Burying an oily surface without stranding the charged groups beside it is the chemical problem posed by this site on Cysteine-rich DPF motif domain-containing protein 1, from Apocrita. Its loops and strands carry phenylalanines and leucines among acidic and basic side chains that resist being taken out of water. A nanobody was varied against this surface, with each variant built on the best design so far, called the template. All structures and effects described here came from computation, not measurement, and real binding may differ.

The target sequence, possibly one domain of the protein, was: MTPRSGGTFACSFCSLKEHYDYKGTRPPFARQLVYLEECYVMKDPFSLPSRGEVLVLGGDCSTCGHAVCLGCSIFYTKRFCPKCASSNMHNLPNKLHGKISKLSTKQADF

The starting nanobody was: EVQLVESGGGLVQPGGSLRLSCAASGRTSNIEIVGWFRQAPGKGRELVASIKRIDDSTYYPDSVEGRFTISRDNAKRMVYLQMNSLRAEDTAVYYCAARVRLGADYPLVYWGQGTQVTVSS

In silico complex, binder last:
């Protein structure tokens, strides 16, 4: 029994919905990890006992604040959802523009 | 989604052997790793064997290494746990579990209902 807050992570841009064990930059059960942003993480039950490996589900968009999974977002110094990545495309490296366009097209489909 | 059904549990004498089976059905192509966990009364659930889909690499904790062997048969969608040289401390409910690729399905980890293994004279 731990006093830690967990919850349900739900991506704002797809159907991913999963339990998370920790939200933040320094999961106490994985001392070797320090994230650049607050992440939603769950413990990996298949992790070796000495490794404390985790599954990172996603984070919050740095611009709009909506929860977004890794598959629906772009990370470059900060996390961006598809809409906010498109709005900020000129500040993002050219190599990401193709991925951003694909994410935005998916969101706009019908 | 994935369904997992364990079988093969039972009563066995110390030093004996038992083979557990885990039948997987549903969208099994998204599974990245399968394993066996056990839970003795009053204790937490512990991983005792796992096998990765991509390269068949395996893991065993020290408590069972050399005695337990995980294997799989993709054509039959089966995962097996061969347990040899069983000891009283191996008595537990054994669970099959699978973790799927992120974004493929919800939830990310699937569990079977468990099968009882009792090692007793």
């Amino acid at each position: 029994m731990t006093p830690r807050s967990g919850g349900t992570f739900a991506c704002s841009f797809c159907s991913l919905k999963e339990h998370y064990d920790y939200k933040g930059t320094r999961p106490p059960f994985a001392r070797q990890l320090v994230y650049l942003e607050e992440c939603y993480v769950m413990k990996d039950p298949f992790s070796l006992p000495s490794r404390g490996e985790v599954l990172v589900l996603g984070g919050d968009c740095s611009t709009c604040g909506h929860a977004v999974c890794l598959g629906c977002s772009i990370f470059y110094t900060k996390r961006f959802c598809p809409k906010c990545a498109s709005s900020n495309m000129h500040n993002l490296p050219n190599k990401l523009h193709g991925k951003i366009s694909k994410l935005s097209t998916k969101q706009a489909d019908f | 989604e994935v369904q997992l059904v364990e079988s093969g549990g039972g009563l066995v004498q110390p030093g004996g052997s038992l083979r557990l089976s885990c039948a997987a059905s549903g969208r099994t192509s998204n599974i990245e790793i399968v394993g066996w966990f056990r839970q003795a009364p009053g204790k937490g659930r512990e991983l005792v064997a796992s096998i990765k889909r991509i390269d068949d690499s395996t893991y065993y904790p020290d408590s069972v290494e050399g005695r337990f062997t995980i294997s799989r048969d993709n054509a039959k969608r089966m995962v097996y746990l061969q347990m040899n040289s069983l000891r009283a401390e191996d008595t537990a409910v054994y669970y099959c579990a699978a973790r799927v690729r992120l974004g493929a399905d919800y939830p990310l980890v699937y569990w079977g209902q468990g099968t009882q293994v009792t090692v007793s004279s």

Numbering runs sequentially along each chain and follows no antibody scheme. In the starting model, binder residues I33, F37, L47, S50, A97 and R99 surrounded F46 in a target loop. The binder's third variable loop, CDR3, also reached K17 and E18 on a target strand.

The first variant combined V to I at position 34 with L to V at position 102, and its predicted affinity was essentially unaltered. Residue 34, in CDR1, grazed target F46 in either form. In CDR3, L102 had brushed target V56, L57 and L70, whereas the shorter valine made no lasting contact. Such light touches were apparently worth little, and the starting design remained the template.

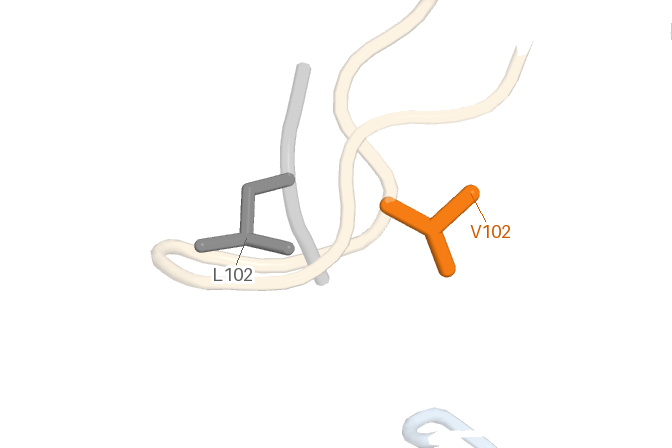
L to V at position 102 is shown with the old side chain gray and the new one orange, while target residues, blue in other close-ups, are too distant to appear. Throughout, dashed lines are the polar contacts of just the one model drawn; the text follows the consensus of the predictions, so the two can differ.

When the binder took on A to V at position 98 and Y to F at position 106, the result was a predicted improvement in binding. Residue 98 in CDR3 only skimmed target F46 before and after. Y106 had rested on target K17 and E18, but F106 lay against target C69, L70 and G71. Binder P107, L108 and V109 also gained packing on target L55, L16 and F46, respectively. Losing the hydroxyl may have suited the ring to a less polar patch, although neither replacement was tested alone. Both entered the template.

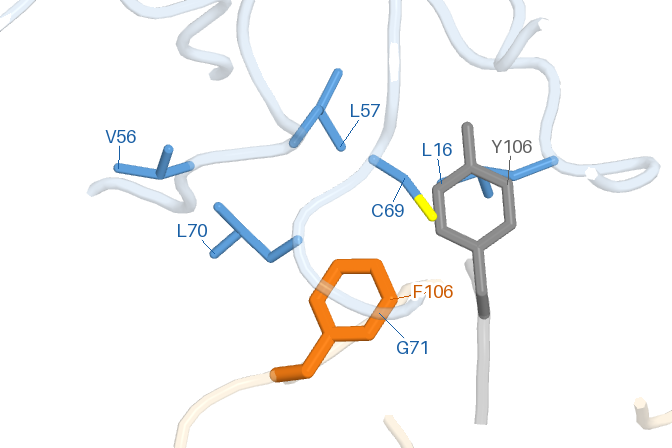
Y to F at position 106 is shown with target L16, V56, L57, C69, L70 and G71.

L to W at position 108 improved the modelled binding. Leucine at this CDR3 position had packed against target L16, while tryptophan spread across F9, L16, E18 and L57. Binder L102 and F106 gained contact with target L16 too. The broad indole ring plausibly covered nonpolar surface that leucine had left exposed, and it was carried forward.

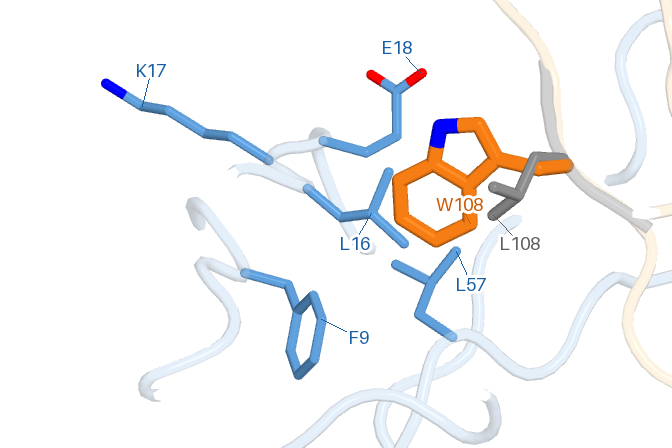
L to W at position 108 is shown with target F9, L16, K17, E18 and L57.

With G to R at position 35 and S to G at position 50, affinity was estimated to be far lower than the template's. G35 in CDR1 and S50 in CDR2 had both lightly touched target F46, and the variant could not be placed reliably on the target. Arginine may have filled space that the target's ring needed, though the loss of serine could also have mattered. The pair was discarded.

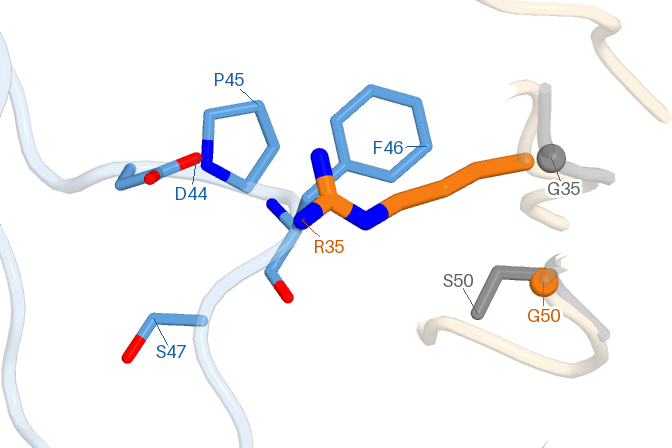
G to R at position 35 and S to G at position 50 are overlaid on the earlier pose, beside target D44, P45, F46 and S47.

Pairing R to S at position 53 with W to R at position 108 was computed to be unfavorable. Residue 53 in CDR2 had no stable target contact in either form. R108 kept only target L16 from tryptophan's footprint, and binder L102, F106 and V109 lost packing on target L16, L57 and F46, respectively. A charged side chain probably suited this largely nonpolar patch poorly, and the template stood.

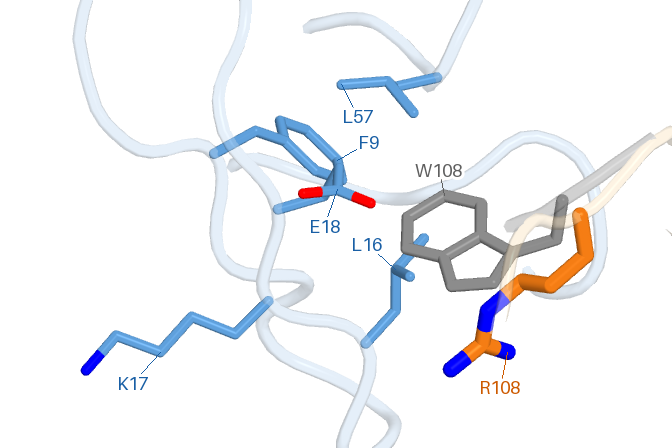
W to R at position 108 is shown with target F9, L16, K17, E18 and L57.

For Y to K at position 59 with F to P at position 106, predicted affinity was severely compromised. Y59 in CDR2 had lain against target L48 and P49, and F106 against target L16, L57, C69, L70 and G71. No dependable complex emerged, and neither replacement was kept. Two aromatic rings had gone at once, and proline also restricts the backbone, so the damage could not be assigned to one cause.

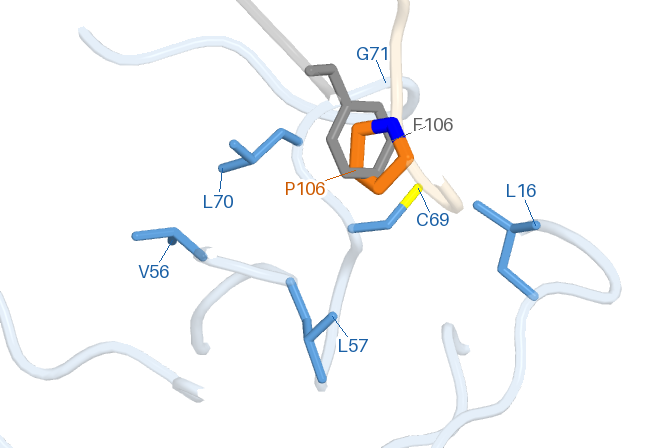
F to P at position 106 is overlaid on the earlier pose, beside target L16, V56, L57, C69, L70 and G71.

Giving the binder I to F at position 33 and D to N at position 105 brought no appreciable change in expected binding. Phenylalanine in CDR1 packed against target F46 as isoleucine had, and residue 105 in CDR3 grazed target L70 with or without its charge. Binder F106 lost contact with target L57. Position 33 seemed to have room for a ring, but the template was retained.

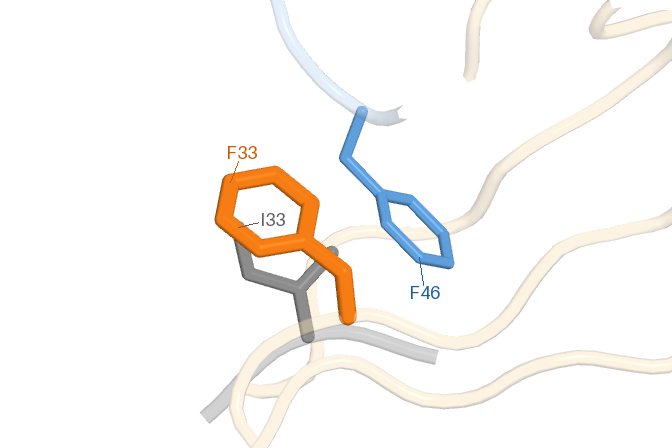
I to F at position 33 is shown with target F46.

V to N at position 34 together with Y to D at position 59 greatly weakened predicted binding. V34 had only brushed target F46, whereas Y59 had covered target L48 and P49. The variant had no trustworthy placement and was dropped. Aspartate is a poor partner for those nonpolar residues, but position 34 usually points into a nanobody's core, so asparagine might also have unsettled the fold.

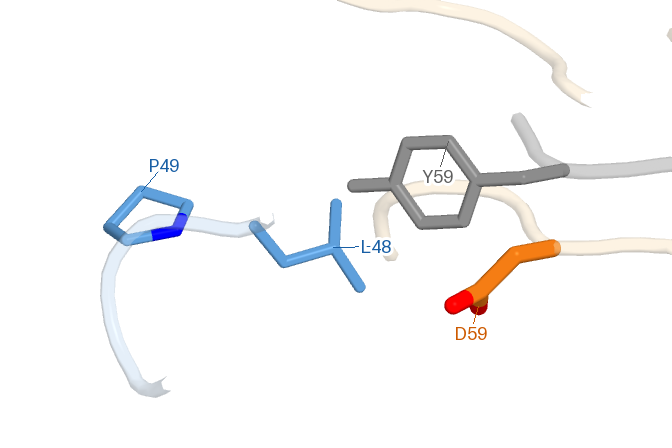
Y to D at position 59 is shown with target L48 and P49.

The variant with P to R at position 107 had a higher estimated affinity than the template. The contacts did not explain this gain. Proline in CDR3 had packed against target L55, which arginine merely skimmed, and binder L102 and F106 lost their respective contacts with target L16 and L57. Release from proline's backbone constraint was one possible reason. R107 joined the template.

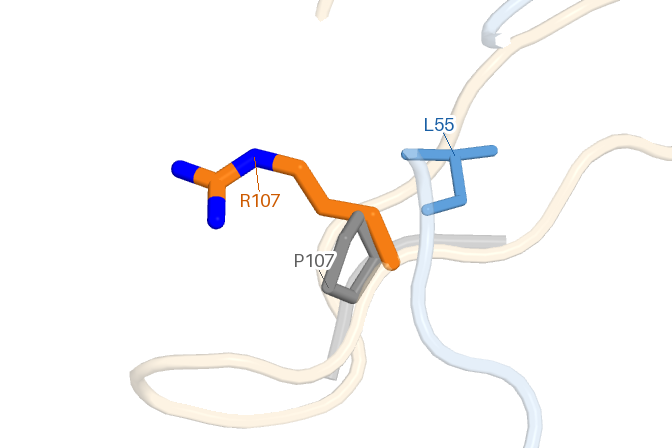
P to R at position 107 is shown with target L55.

D to R at position 105 was computed to be roughly neutral and was not adopted. Both side chains made only glancing contact with target L70. When even a reversal of charge matters so little, a side chain probably faces mostly into water.

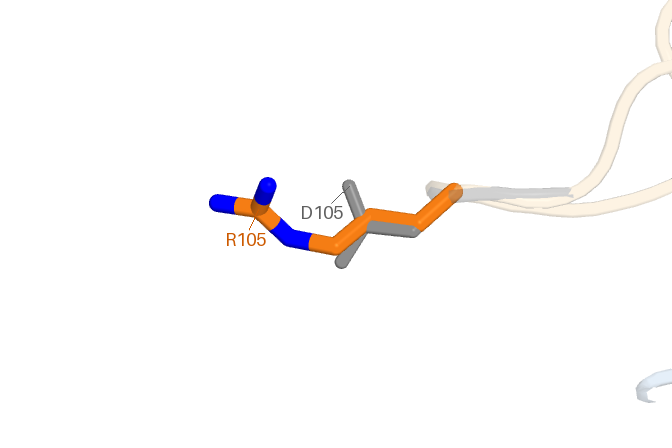
D to R at position 105 is shown, with no target residue near enough to draw.

Predicted affinity was compromised by W to N at position 108. Tryptophan in this template spanned target F9, L16, K17, E18 and L57, of which asparagine held only L16. Binder Y59 also lost target P49, and binder Y110 lost target L16. A small polar amide presumably gained little from burial against leucine, so tryptophan stayed.

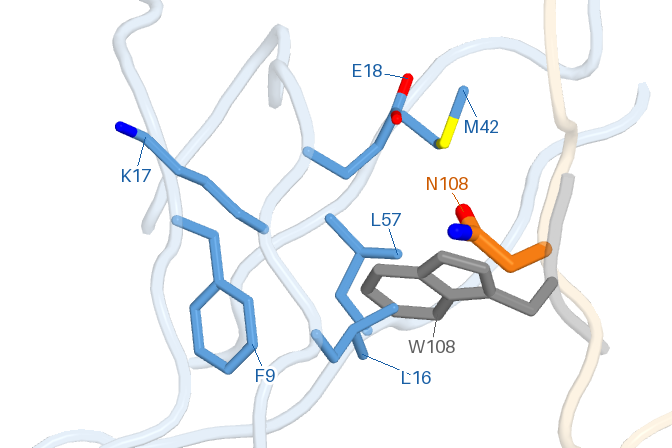
W to N at position 108 is shown with target F9, L16, K17, E18, M42 and L57.

When the binder took on R to A at position 99 and Y to M at position 110, the result was a large predicted loss of binding. In CDR3, R99 had formed a salt bridge with target D44 and leaned on target F46, while Y110 had packed against target L16. The variant found no convincing bound arrangement and was set aside. Alanine may have left the target's ring partly uncovered, but that could not be separated from losing the salt bridge or the tyrosine.

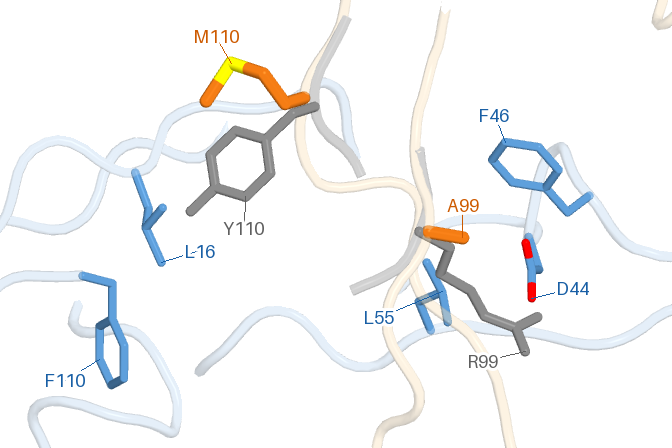
R to A at position 99 and Y to M at position 110 are overlaid on the earlier pose, beside target L16, D44, F46, L55 and F110.

G to E at position 35 sharply weakened modelled binding and was rejected. Glycine had scarcely touched target F46, yet this replacement alone left no reliable complex. Glycine probably mattered for the room it left, which glutamate would fill with both bulk and charge. A residue with little contact can therefore still be hard to replace.

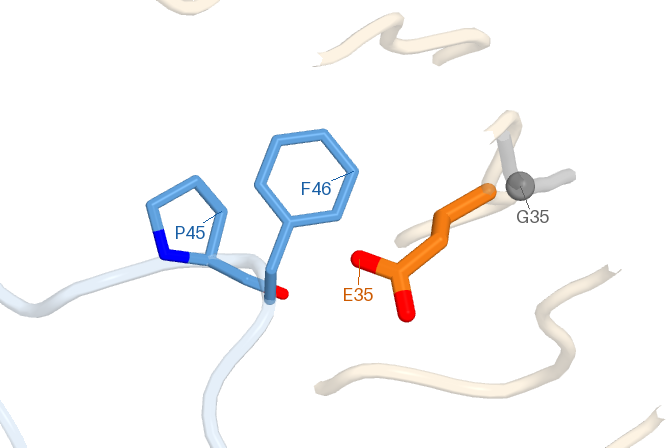
G to E at position 35 is shown with target P45 and F46.

With W to V at position 108, estimated affinity was close to that of the template, which was kept. Valine held target L16 but gave up F9, K17, E18 and L57, and binder Y110 lost target L16. Arginine and asparagine had shown the same reduced footprint in variants that fared worse, suggesting that nonpolar character mattered more than reach. The contacts left unexplained why valine matched tryptophan when leucine, in an earlier template, had not.

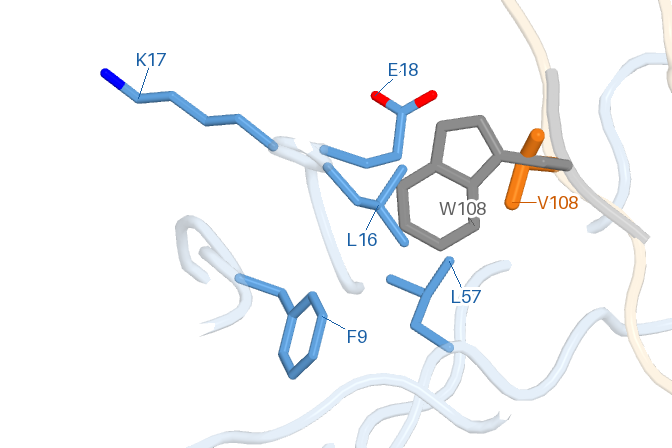
W to V at position 108 is shown with target F9, L16, K17, E18 and L57.

I to S at position 33 was predicted to be strongly unfavorable. Isoleucine had pressed against target F46, and with serine the binder could no longer be positioned with confidence. The short side chain probably left one wall of the pocket around that ring open. Isoleucine remained in the template.

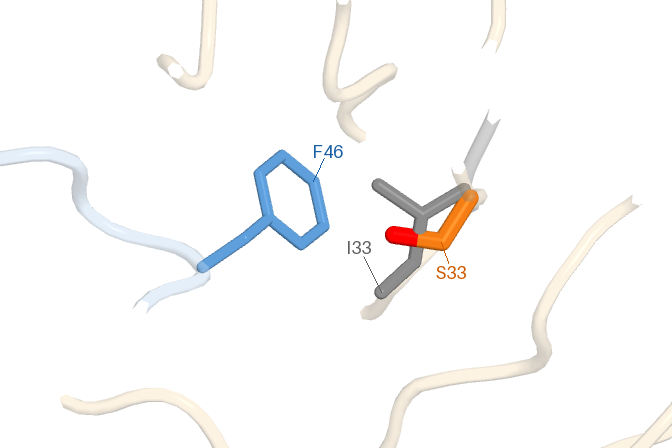
I to S at position 33 is overlaid on the earlier pose, beside target F46.

For V to T at position 34 with R to I at position 99, predicted affinity was improved. T34 grazed target F46 as valine had, while I99 kept the packing on F46 and gave up the salt bridge to target D44. Binder R27 gained a hydrogen bond to the backbone of target D109, and binder Y59 and V109 lost target P49 and F46, respectively. The salt bridge thus appeared dispensable. Isoleucine may have made a better nonpolar wall for the ring, though threonine's share was not isolated. Both replacements were carried forward.

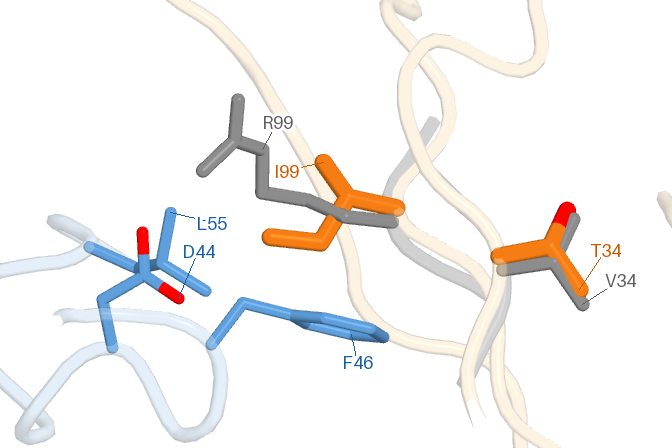
R to I at position 99 and V to T at position 34 are shown with target D44, F46 and L55.

Introducing I to Q at position 33 and R to V at position 107 left expected binding about the same, and the template unchanged. Glutamine preserved the packing against target F46, and valine lay on target L55, as arginine by then did. Binder V109 regained target F46 while binder S50 lost it. Since glutamine is polar too, serine's problem at position 33 was more likely its size.

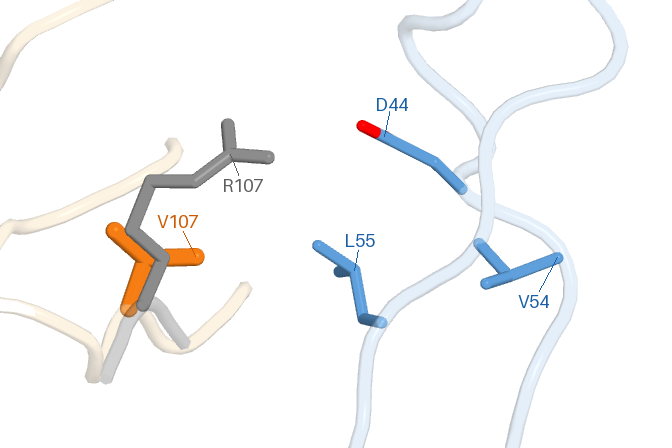
R to V at position 107 is shown with target D44, V54 and L55.

A to T at position 97 had little effect on modelled binding and was not retained. Both residues, at the base of CDR3, packed against target F46, and binder V109 picked up target M42. This side of the pocket apparently accepted a little more bulk without rewarding it.

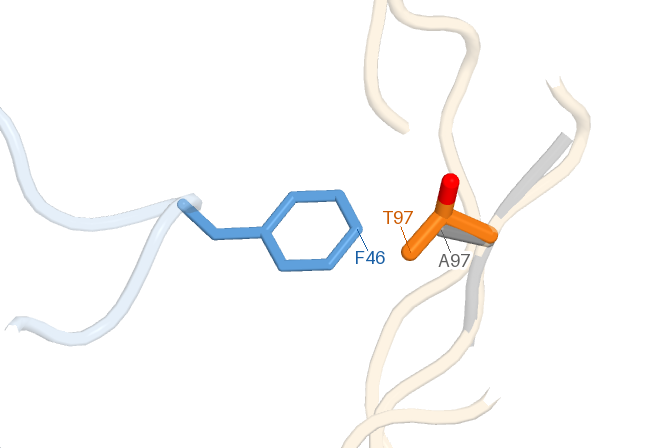
A to T at position 97 is shown with target F46.

The variant with G to N at position 35 and I to T at position 99 had an estimated affinity far below the template's. G35 had bordered target F46 and I99 had packed against it, but no credible complex survived their replacement, and neither change was kept. Crowding at position 35 would fit the arginine and glutamate variants, although a smaller, more polar residue 99 may have contributed.

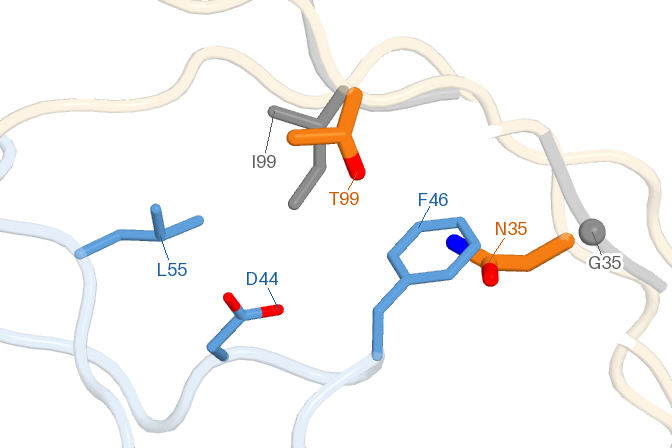
G to N at position 35 and I to T at position 99 are overlaid on the earlier pose, beside target D44, F46 and L55.

The best design overall carried T34, V98, I99, F106, R107 and W108. It was predicted to bind far better than the starting nanobody, with a confidently modelled interface.

Its sequence was: EVQLVESGGGLVQPGGSLRLSCAASGRTSNIEITGWFRQAPGKGRELVASIKRIDDSTYYPDSVEGRFTISRDNAKRMVYLQMNSLRAEDTAVYYCAVIVRLGADFRWVYWGQGTQVTVSS

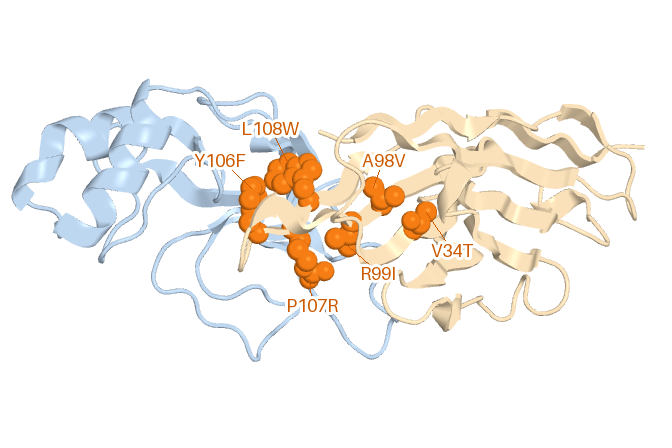
The whole final complex is shown with the target pale blue, the binder pale orange and the side chains that differ from the start as orange spheres.

The predictions favored a binder that enclosed target F46 in a mostly nonpolar pocket, built from I33, F37, L47, S50, A97 and I99. Beside it, binder F37, V109 and W111 covered target P45, and binder Y59 covered target L48. Position 33 needed a side chain of some size, with isoleucine, phenylalanine or glutamine all serving. Position 35 did best as glycine, and position 99 was well served by isoleucine, with no need for a charge.

On the neighboring target patch around L16, L57 and L70, the favored binder offered phenylalanine at 106 and a nonpolar residue at 108, either tryptophan or valine. Arginine was preferred to proline at 107, where valine also seemed acceptable, and charge at 105 hardly mattered. The predictions argued against adding a side chain at 35, shrinking 33 to serine, or putting polar or charged groups at 108. Less firmly, because the evidence came from paired replacements, they also discouraged small residues at 99 and removal of the aromatic rings at 59, 106 and 110.